# Designing an antibody against PurS

The target is phosphoribosylformylglycinamidine synthase subunit PurS from Thermogymnomonas acidicola.

Target sequence: MRRYSVEISLREGVEDPEAITVAKNLRTLGFRVSSVATRKVYEFEFEEGEEEARKKVEDIARKILTNPVIHRYEIRELDP

Starting antibody Fv, numbered sequentially along each chain: VH: DVQLQESGPSLVKPSQTLSLTCSVTGDSITDDLWSWIRKFPGNRLEYMGYVDYKGRIAYNPSLKSRISITRDTSKNQYYLDLNSVTTEDTATYYCANSIEGYWGQGTLVTVSA VL: DIVLTQSPATLSVTPGNSVSLSCRASQSVSYIFHWYQQKSHESPRLLIKYASTLASGIPSRFRGRGRGTRFRLSINSVETEDFGMYFCQQLNNIPYTFGGGTKLEIK

Predicted complex (target, then binder):
């Protein structure tokens, strides 16, 4: 089993509605926050070997999970 | 400051390959999304394709059979090859970081016998 | 390909007046949409990114709005340096197509 994470973030200048809402709510409650940001993390398990599994997770991140105009992503192998 | 500069021939004969280089200073081409765009006579802009921060490539489908975009990260350069050109490929060619809005000054390439 | 239709093709304005330029997409491009200015013999200059975010160094008299298929660029109190060509671009789907342009000229 090979395990990977795909961590997805928004590029600079792209609005993050969830973060905006959270920041507004925190300020209404009296918290002093200057900024809020979010990331999404997908975790995958594959039965293939390292080379094949890495190619699959890269294809998923690039083709399905992200748009390069608005996202950045990083892939990490996780402990089994 | 980020600067982009196109270089290559200004005249190419029909059926030959048009080859251009974009030299980038002030930023690394291993970051962001780096594009080729051309402007035809009459002010029509056409997006040609990109190489991104992970080295991934995407092309305008209309050019897919003729276009190649590559990069050399050690020189901080990326390249355009357009095969089998015709007079309809005469245009001003720009390299650009389309996300942050940095464009080269453009280079006019004329395809003529 | 997603077709972007800009209107009007030419817009004549007296400096000091405000204008609005339109760009319509043949299908939704969400908010992944930029506006550029291009003056004669210059490279395009990014004005607005992601439909409404002002690019670095761009005066606040420029404002972008829109989502989906309809986008507008507003210029409050047009100045003499604002005359030139304006282009829209969608970056939702490859190829990242451009509109045909609007020429802003002095009346």
């Amino acid at each position: 089993m090979r395990r990977y994470s795909v961590e997805i973030s928004l590029r600079e200048g792209v609005e993050d509605p969830e973060a905006i809402t959270v920041a507004k709510n925190l300020r209404t409650l009296g918290f002093r926050v200057s900024s809020v940001a979010t990331r999404k993390v997908y975790e995958f398990e594959f039965e293939e070997g390292e080379e094949e599994a890495r190619k699959k997770v890269e294809d998923i991140a690039r083709k399905i999970l992200t748009n390069p105009v608005i996202h950045r992503y990083e892939i990490r192998e996780l402990d089994p | 400051d980020v600067q982009l500069q196109e270089s290559g021939p200004s005249l190419v004969k029909p059926s030959q390959t048009l080859s251009l280089t974009c030299s980038v200073t002030g930023d690394s081409i291993t970051d962001d999304l780096w594009s080729w765009i051309r402007k035809f006579p009459g002010n029509r802009l056409e997006y040609m394709g990109y190489v991104d921060y992970k080295g991934r490539i995407a092309y305008n489908p209309s050019l897919k059979s003729r276009i190649s975009i590559t990069r050399d990260t050690s020189k901080n350069q990326y390249y355009l090859d357009l095969n089998s050109v015709t007079t309809e490929d005469t245009a001003t060619y720009y390299c650009a970081n389309s996300i942050e809005g940095y464009w080269g000054q453009g280079t006019l390439v004329t395809v003529s016998a | 390909d997603i077709v972007l239709t800009q209107s009007p093709a030419t817009l004549s304005v007296t400096p000091g007046n405000s204008v609005s330029l339109s760009c319509r997409a043949s299908q939704s491009v969400s908010y992944i949409f930029h506006w550029y200015q291009q003056k004669s013999h210059e490279s395009p200059r990014l004005l607005i990114k992601y439909a409404s975010t002002l690019a670095s160094g761009i005066p606040s008299r420029f404002r972008g709005r829109g989502r989906g298929t309809r986008f507008r660029l507003s210029i409050n109190s047009v100045e003499t340096e604002d005359f030139g060509m304006y282009f829209c671009q969608q970056l939702n789907n490859i190829p990242y197509t451009f509109g045909g342009g609007t020429k802003l000229e002095i009346k």

Every structure and outcome here is a computer prediction, not a laboratory measurement.

## The target's Val69 loop and neighboring strand

Round 1: What does light Leu91Gly do to the starting design?

Result: The predicted effect is strongly negative. Leu91, in light CDR3, rests against target Val69, and with glycine there the antibody has no reliable modelled pose. Removing the side chain probably leaves a hydrophobic gap and loosens the loop. The starting design remains the incumbent, the best so far.

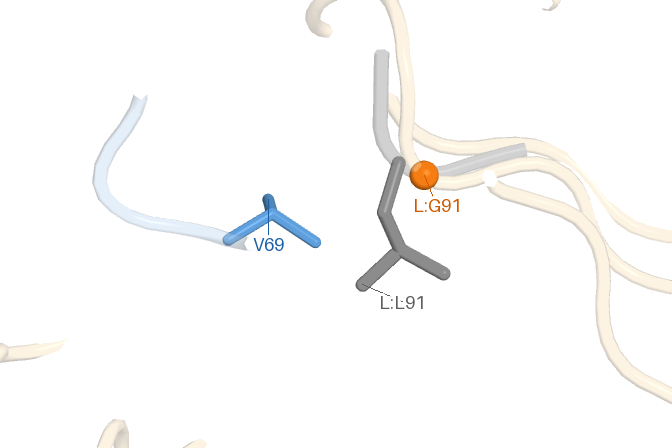
Light Leu91Gly beside target Val69, with the old side chain in gray, the new in orange and target residues in blue. Here and below, any dashes link polar atoms that lie close in one sampled model; the text follows the consensus of the predictions, so the two can differ.

Round 2: How does heavy Tyr53Glu fare in CDR2?

Result: It ranks better and becomes the incumbent. Tyrosine lay against target Arg72 and hydrogen-bonded to the backbone of target Tyr73. Glutamate instead forms a salt bridge with target Arg11, while heavy Asp32 gains one with Arg72. An acid plausibly suits this arginine-rich patch, even though heavy Lys54 and Arg56 lose some packing and heavy Glu100 ends up near the like-charged target Glu12.

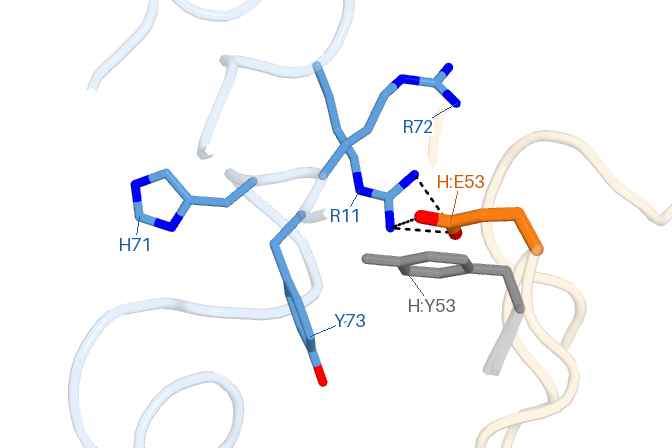
Heavy Tyr53Glu with target Arg11, His71, Arg72 and Tyr73.

Round 3: What happens with light Tyr50Trp in CDR2?

Result: The change is predicted to impair binding and is dropped. Tyrosine touches target Gly13, Val14 and Val69 and hydrogen-bonds to the Val69 backbone. Tryptophan keeps the valines and reaches target Ile70, but loses Gly13 and the hydrogen bond. Heavy Asp31 and Asp32 also part from target Arg72. Extra ring surface seems a poor trade for a well-placed hydroxyl.

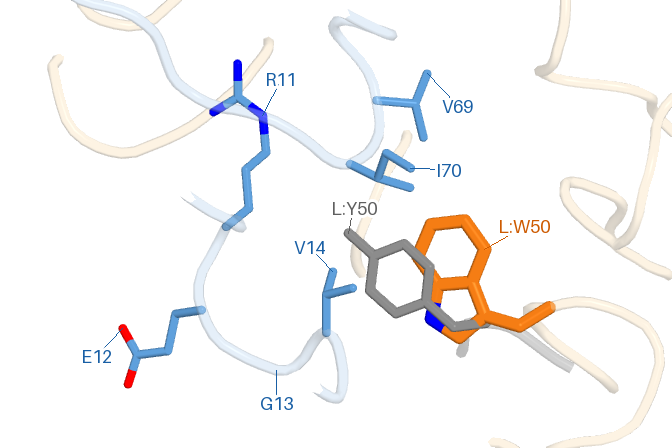
Light Tyr50Trp with target Arg11, Glu12, Gly13, Val14, Val69 and Ile70.

Round 4: What comes of heavy Lys54Arg + Arg56Phe?

Result: The predicted effect is positive, and both changes carry forward. Lys54 only grazed target Tyr73 and Glu74, whereas arginine lies against Tyr73 and hydrogen-bonds to its backbone. Position 56 gives up its own Tyr73 contacts, and phenylalanine settles against Glu58 and Arg62 on the target's helix. Light Thr53 also gains a hydrogen bond to the backbone of target Gly13.

An aromatic ring may suit Arg62 better than another positive charge does, but the credit cannot be divided between the changes.

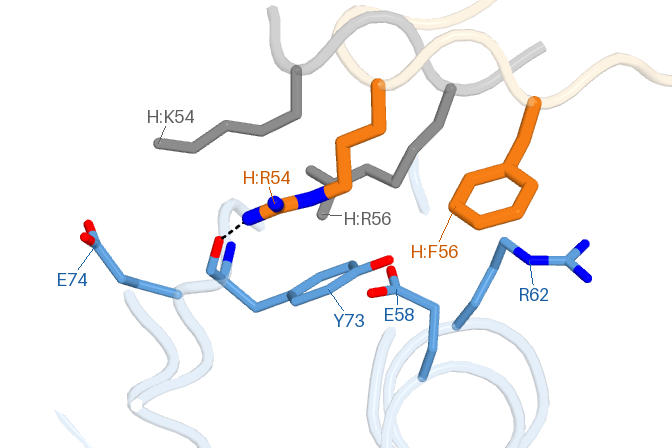
Heavy Lys54Arg + Arg56Phe with target Glu58, Arg62, Tyr73 and Glu74.

## Light CDR1 and CDR3

Round 5: How does light Tyr31Phe compare with the incumbent?

Result: It ranks about the same and is not kept. Either ring covers target Val14 and Ile70, which suggests that this CDR1 position supplies hydrophobic surface and has little use for the hydroxyl.

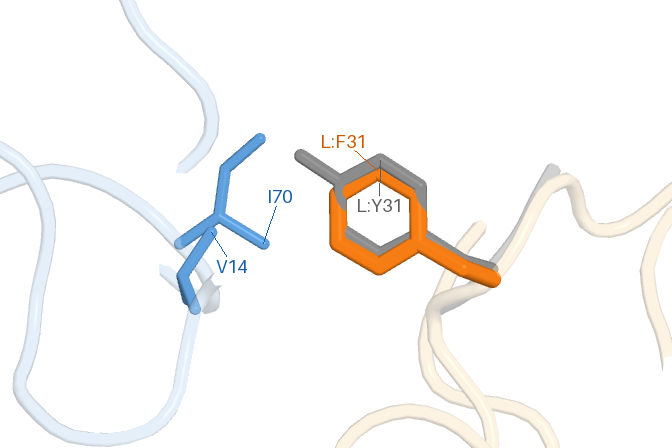
Light Tyr31Phe with target Val14 and Ile70.

Round 6: What about light Asn92His in CDR3?

Result: The predicted effect is neutral, so the incumbent stays. Asparagine only brushes target Asn67. With histidine, a backbone hydrogen bond to Asn67 appears, while light Thr53 loses its packing on target Gly13. A backbone bond needs no particular side chain, so histidine itself may add little.

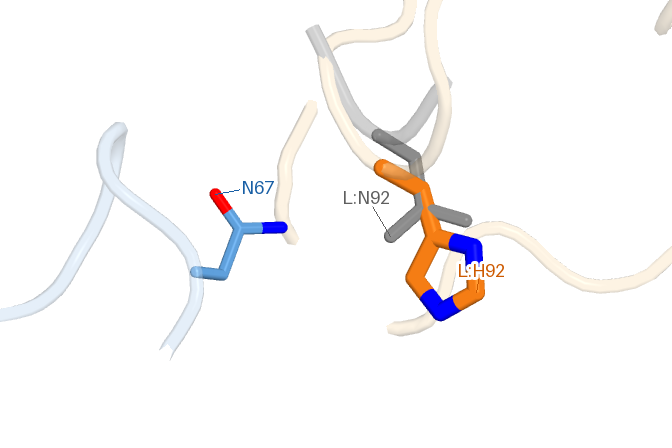
Light Asn92His beside target Asn67.

Round 7: Where does light Tyr31Phe + Phe33Leu land?

Result: Level with the incumbent, and neither change is adopted. Phe31 again covers target Val14 and Ile70. Position 33 has no lasting contact with the target as either residue, which may be why the smaller leucine is tolerated.

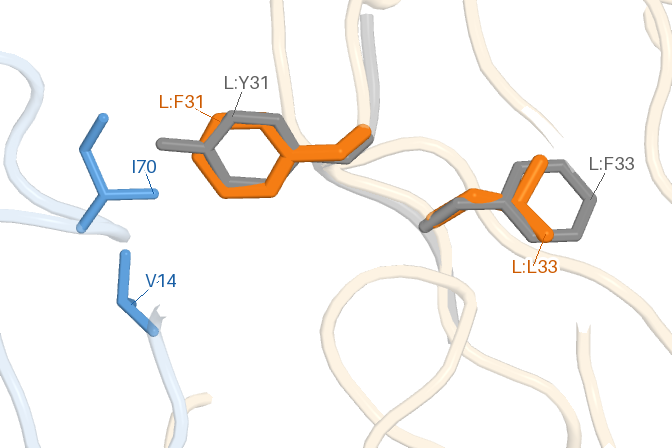
Light Tyr31Phe + Phe33Leu with target Val14 and Ile70.

## Heavy CDR1, CDR2 and their surroundings

Round 8: What is the effect of heavy Ala58Glu?

Result: Predicted binding is essentially unchanged, and alanine stays. It makes no steady contact from its place in CDR2, while glutamate reaches target Arg62 and forms a salt bridge. The attraction may only just repay the cost of pulling charged groups away from water.

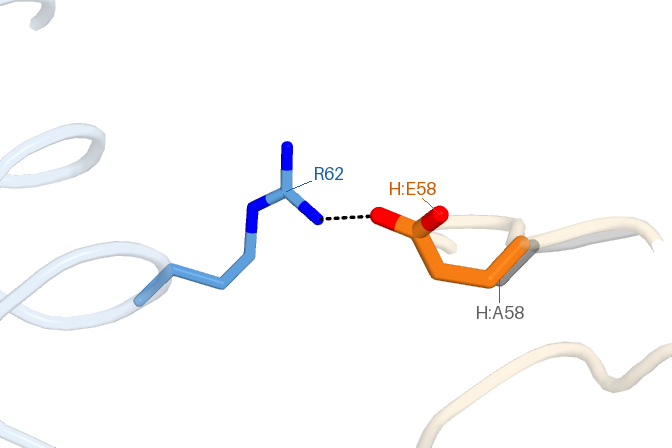
Heavy Ala58Glu beside target Arg62.

Round 9: And heavy Ala58Glu + light Asn92His together?

Result: The pair ties with the incumbent and is set aside. Heavy Glu58 again bridges to target Arg62, but His92 now merely skims target Asn67, as asparagine did. The backbone bond from round 6 looks marginal.

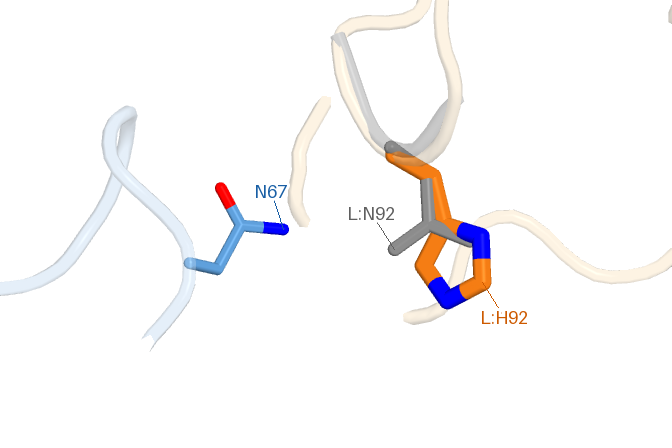
Light Asn92His, one of the paired changes, beside target Asn67.

Round 10: What follows from heavy Glu53Tyr + heavy Arg54Lys + light Tyr31Trp?

Result: The ranking hardly moves, and the incumbent holds. Heavy Tyr53 trades the salt bridge to target Arg11 for its original contacts with Arg72 and the Tyr73 backbone. Lys54 holds Tyr73 as arginine did, and light Trp31 still covers target Val14 and Ile70. Light Leu91 gains a backbone hydrogen bond to target Asn67, while light Tyr50 and Thr53 lose some contacts.

Glu53 and Arg54 therefore seem replaceable in this combination, which retains heavy Phe56, though opposing effects could be cancelling.

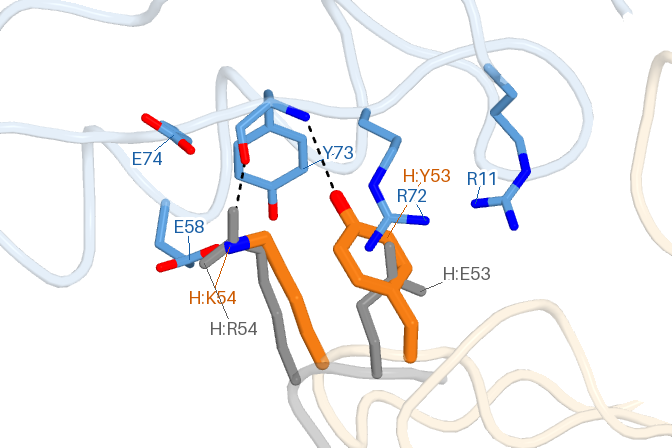
Heavy Glu53Tyr + Arg54Lys with target Arg11, Glu58, Arg72, Tyr73 and Glu74.

Round 11: How does the design respond to heavy Asp31Thr + Tyr50Leu + Arg54Trp?

Result: It ranks far worse and is discarded. The antibody takes a different pose. Position 31 loses its salt bridge to target Arg72 and finds no steady partner. Position 50, once at the fringe of target Pro68, now meets Ile70, and position 54 leaves target Tyr73 for Lys40. Losing charged contacts while adding bulk may unseat the heavy chain, but no single change can be blamed.

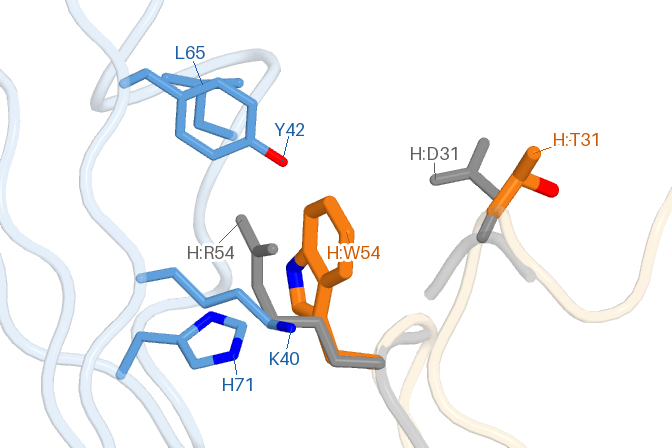
Heavy Asp31Thr + Arg54Trp with target Lys40, Tyr42, Leu65 and His71, the old binder overlaid on the new pose.

Round 12: What does heavy Asp32Tyr do in CDR1?

Result: It makes no clear difference to predicted binding and is not retained. Aspartate forms salt bridges with target Arg11 and Arg72, while tyrosine hardly reaches either. The contacts do not explain why that loss costs so little.

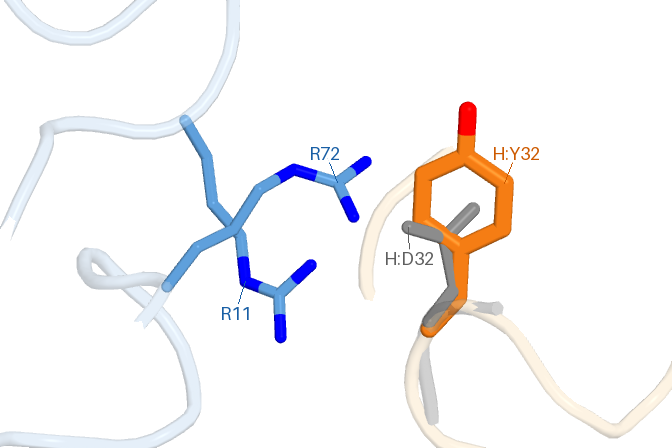
Heavy Asp32Tyr with target Arg11 and Arg72.

Round 13: How does heavy Asp32Ser + Arg54Gln + Phe56Arg turn out?

Result: The set is predicted to impair binding, so the incumbent stands. Ser32 loses the salt bridges, although heavy Glu53 picks up target Arg72. Gln54 keeps the hydrogen bond to the target Tyr73 backbone but no longer packs against that residue. Position 56 leaves target Glu58 and Arg62 to bond with Tyr73, and light Thr53 lets go of target Gly13.

Since Asp32 was replaceable in round 12, suspicion falls on positions 54 and 56, though this round isolates neither.

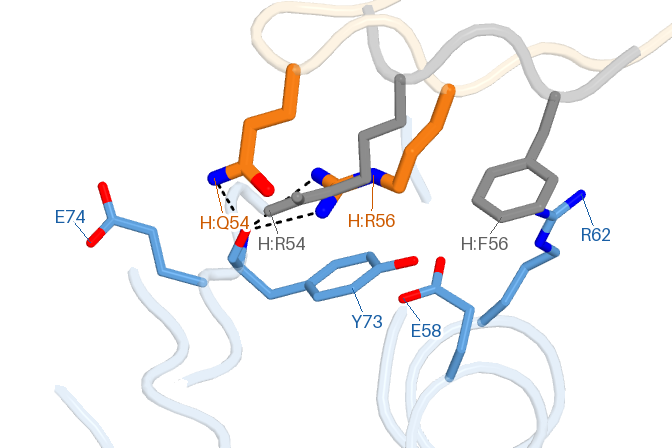
Heavy Arg54Gln + Phe56Arg with target Glu58, Arg62, Tyr73 and Glu74.

Round 14: What about heavy Arg54Glu alone?

Result: The predicted effect is negative, and arginine stays. Its packing and hydrogen bond at target Tyr73 vanish, and glutamate finds no stable partner. New contacts, from heavy Leu33 to target Val69 and heavy Glu53 to target Arg72, do not compensate. With target Glu58 and Glu74 nearby, an acid is probably repelled, and it cannot donate a hydrogen bond to a backbone carbonyl as arginine or lysine can.

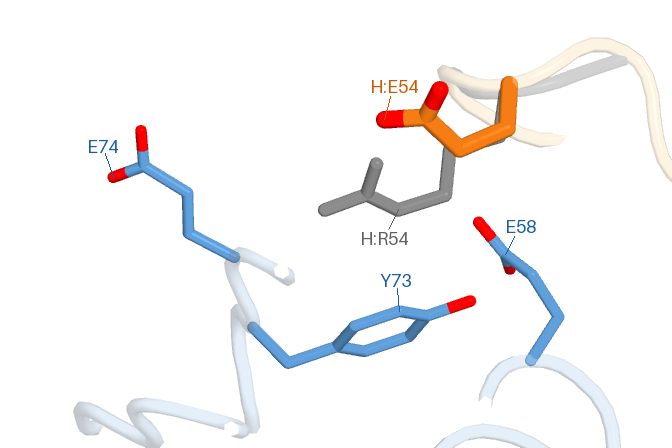
Heavy Arg54Glu with target Glu58, Tyr73 and Glu74.

## The loops around target Val69

Round 15: How does light Tyr50Phe compare?

Result: It ranks worse and is rejected. Phenylalanine still packs against target Val14, Val69 and Ile70, but loses Gly13 and the hydrogen bond to the Val69 backbone. Light Thr53 also releases Gly13. Tryptophan lost the same Val69 bond, so the tyrosine hydroxyl probably anchors this loop.

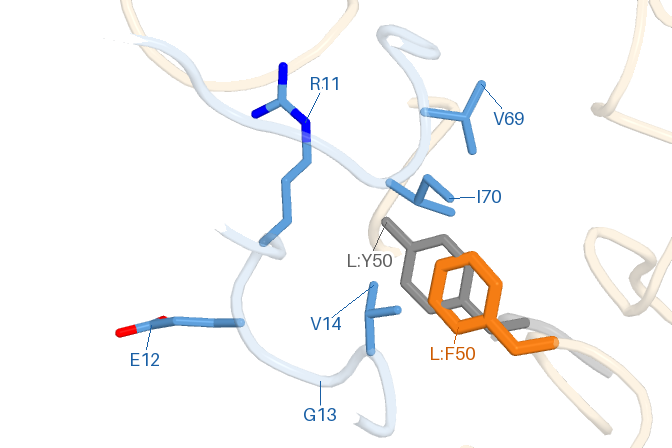
Light Tyr50Phe with target Arg11, Glu12, Gly13, Val14, Val69 and Ile70.

Round 16: What results from heavy Ala58Glu + heavy Ser98Asp + light Tyr96Phe?

Result: The combination is predicted to improve binding and becomes the incumbent. Heavy Glu58 bridges to target Arg62, and heavy Arg54 gains a salt bridge to the target's own Glu58. Heavy position 98, in CDR3, makes no steady contact before or after. Light Phe96 sits against target Val69 as tyrosine did.

Ala58Glu was neutral alone, so the gain presumably involves at least one other change. Phenylalanine may suit the nonpolar Val69, or Asp98 may act indirectly, but the contacts cannot settle it.

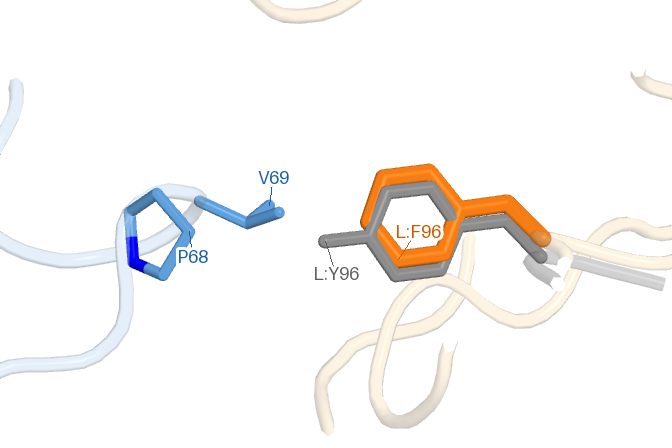
Light Tyr96Phe with target Pro68 and Val69.

## The resulting antibody

The best design carries heavy Tyr53Glu + Lys54Arg + Arg56Phe + Ala58Glu + Ser98Asp and light Tyr96Phe. It ranks far better than the start, with moderate confidence in its predicted interface.

Final sequences: VH: DVQLQESGPSLVKPSQTLSLTCSVTGDSITDDLWSWIRKFPGNRLEYMGYVDERGFIEYNPSLKSRISITRDTSKNQYYLDLNSVTTEDTATYYCANDIEGYWGQGTLVTVSA VL: DIVLTQSPATLSVTPGNSVSLSCRASQSVSYIFHWYQQKSHESPRLLIKYASTLASGIPSRFRGRGRGTRFRLSINSVETEDFGMYFCQQLNNIPFTFGGGTKLEIK

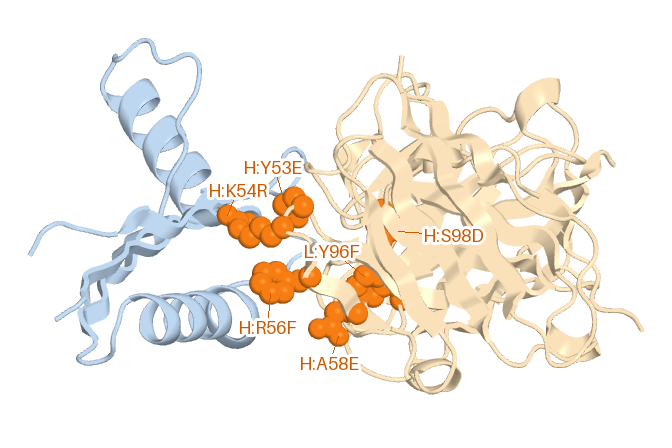
The whole final complex, with the target in pale blue, the binder in pale orange and side chains that differ from the start as orange spheres.

## What PurS wants from a binder

The predictions favor hydrophobic cover over target Val69, Ile70 and Val14. Light Leu91 and Tyr50 are the most clearly needed: leucine apparently for its bulk, tyrosine for both its ring and its hydroxyl. Light Ile32, light Phe96 and heavy Ile99 complete the patch, and light position 31 tolerates each aromatic tried.

On the heavy chain, they favor a long, positive hydrogen-bond donor at 54, facing target Tyr73. Phenylalanine at 56, against the target's helix, accompanies the better designs, though it was never tested alone. Acids at heavy 31, 32 and 53 match target Arg11 and Arg72, but those at 32 and 53 can be replaced in some settings. Glutamate at heavy 58 pairs with target Arg62, with no predicted gain by itself.

The predictions argue against glycine at light 91, phenylalanine or tryptophan at light 50, and an acid at heavy 54. They also caution against treating every added salt bridge or hydrogen bond as an improvement.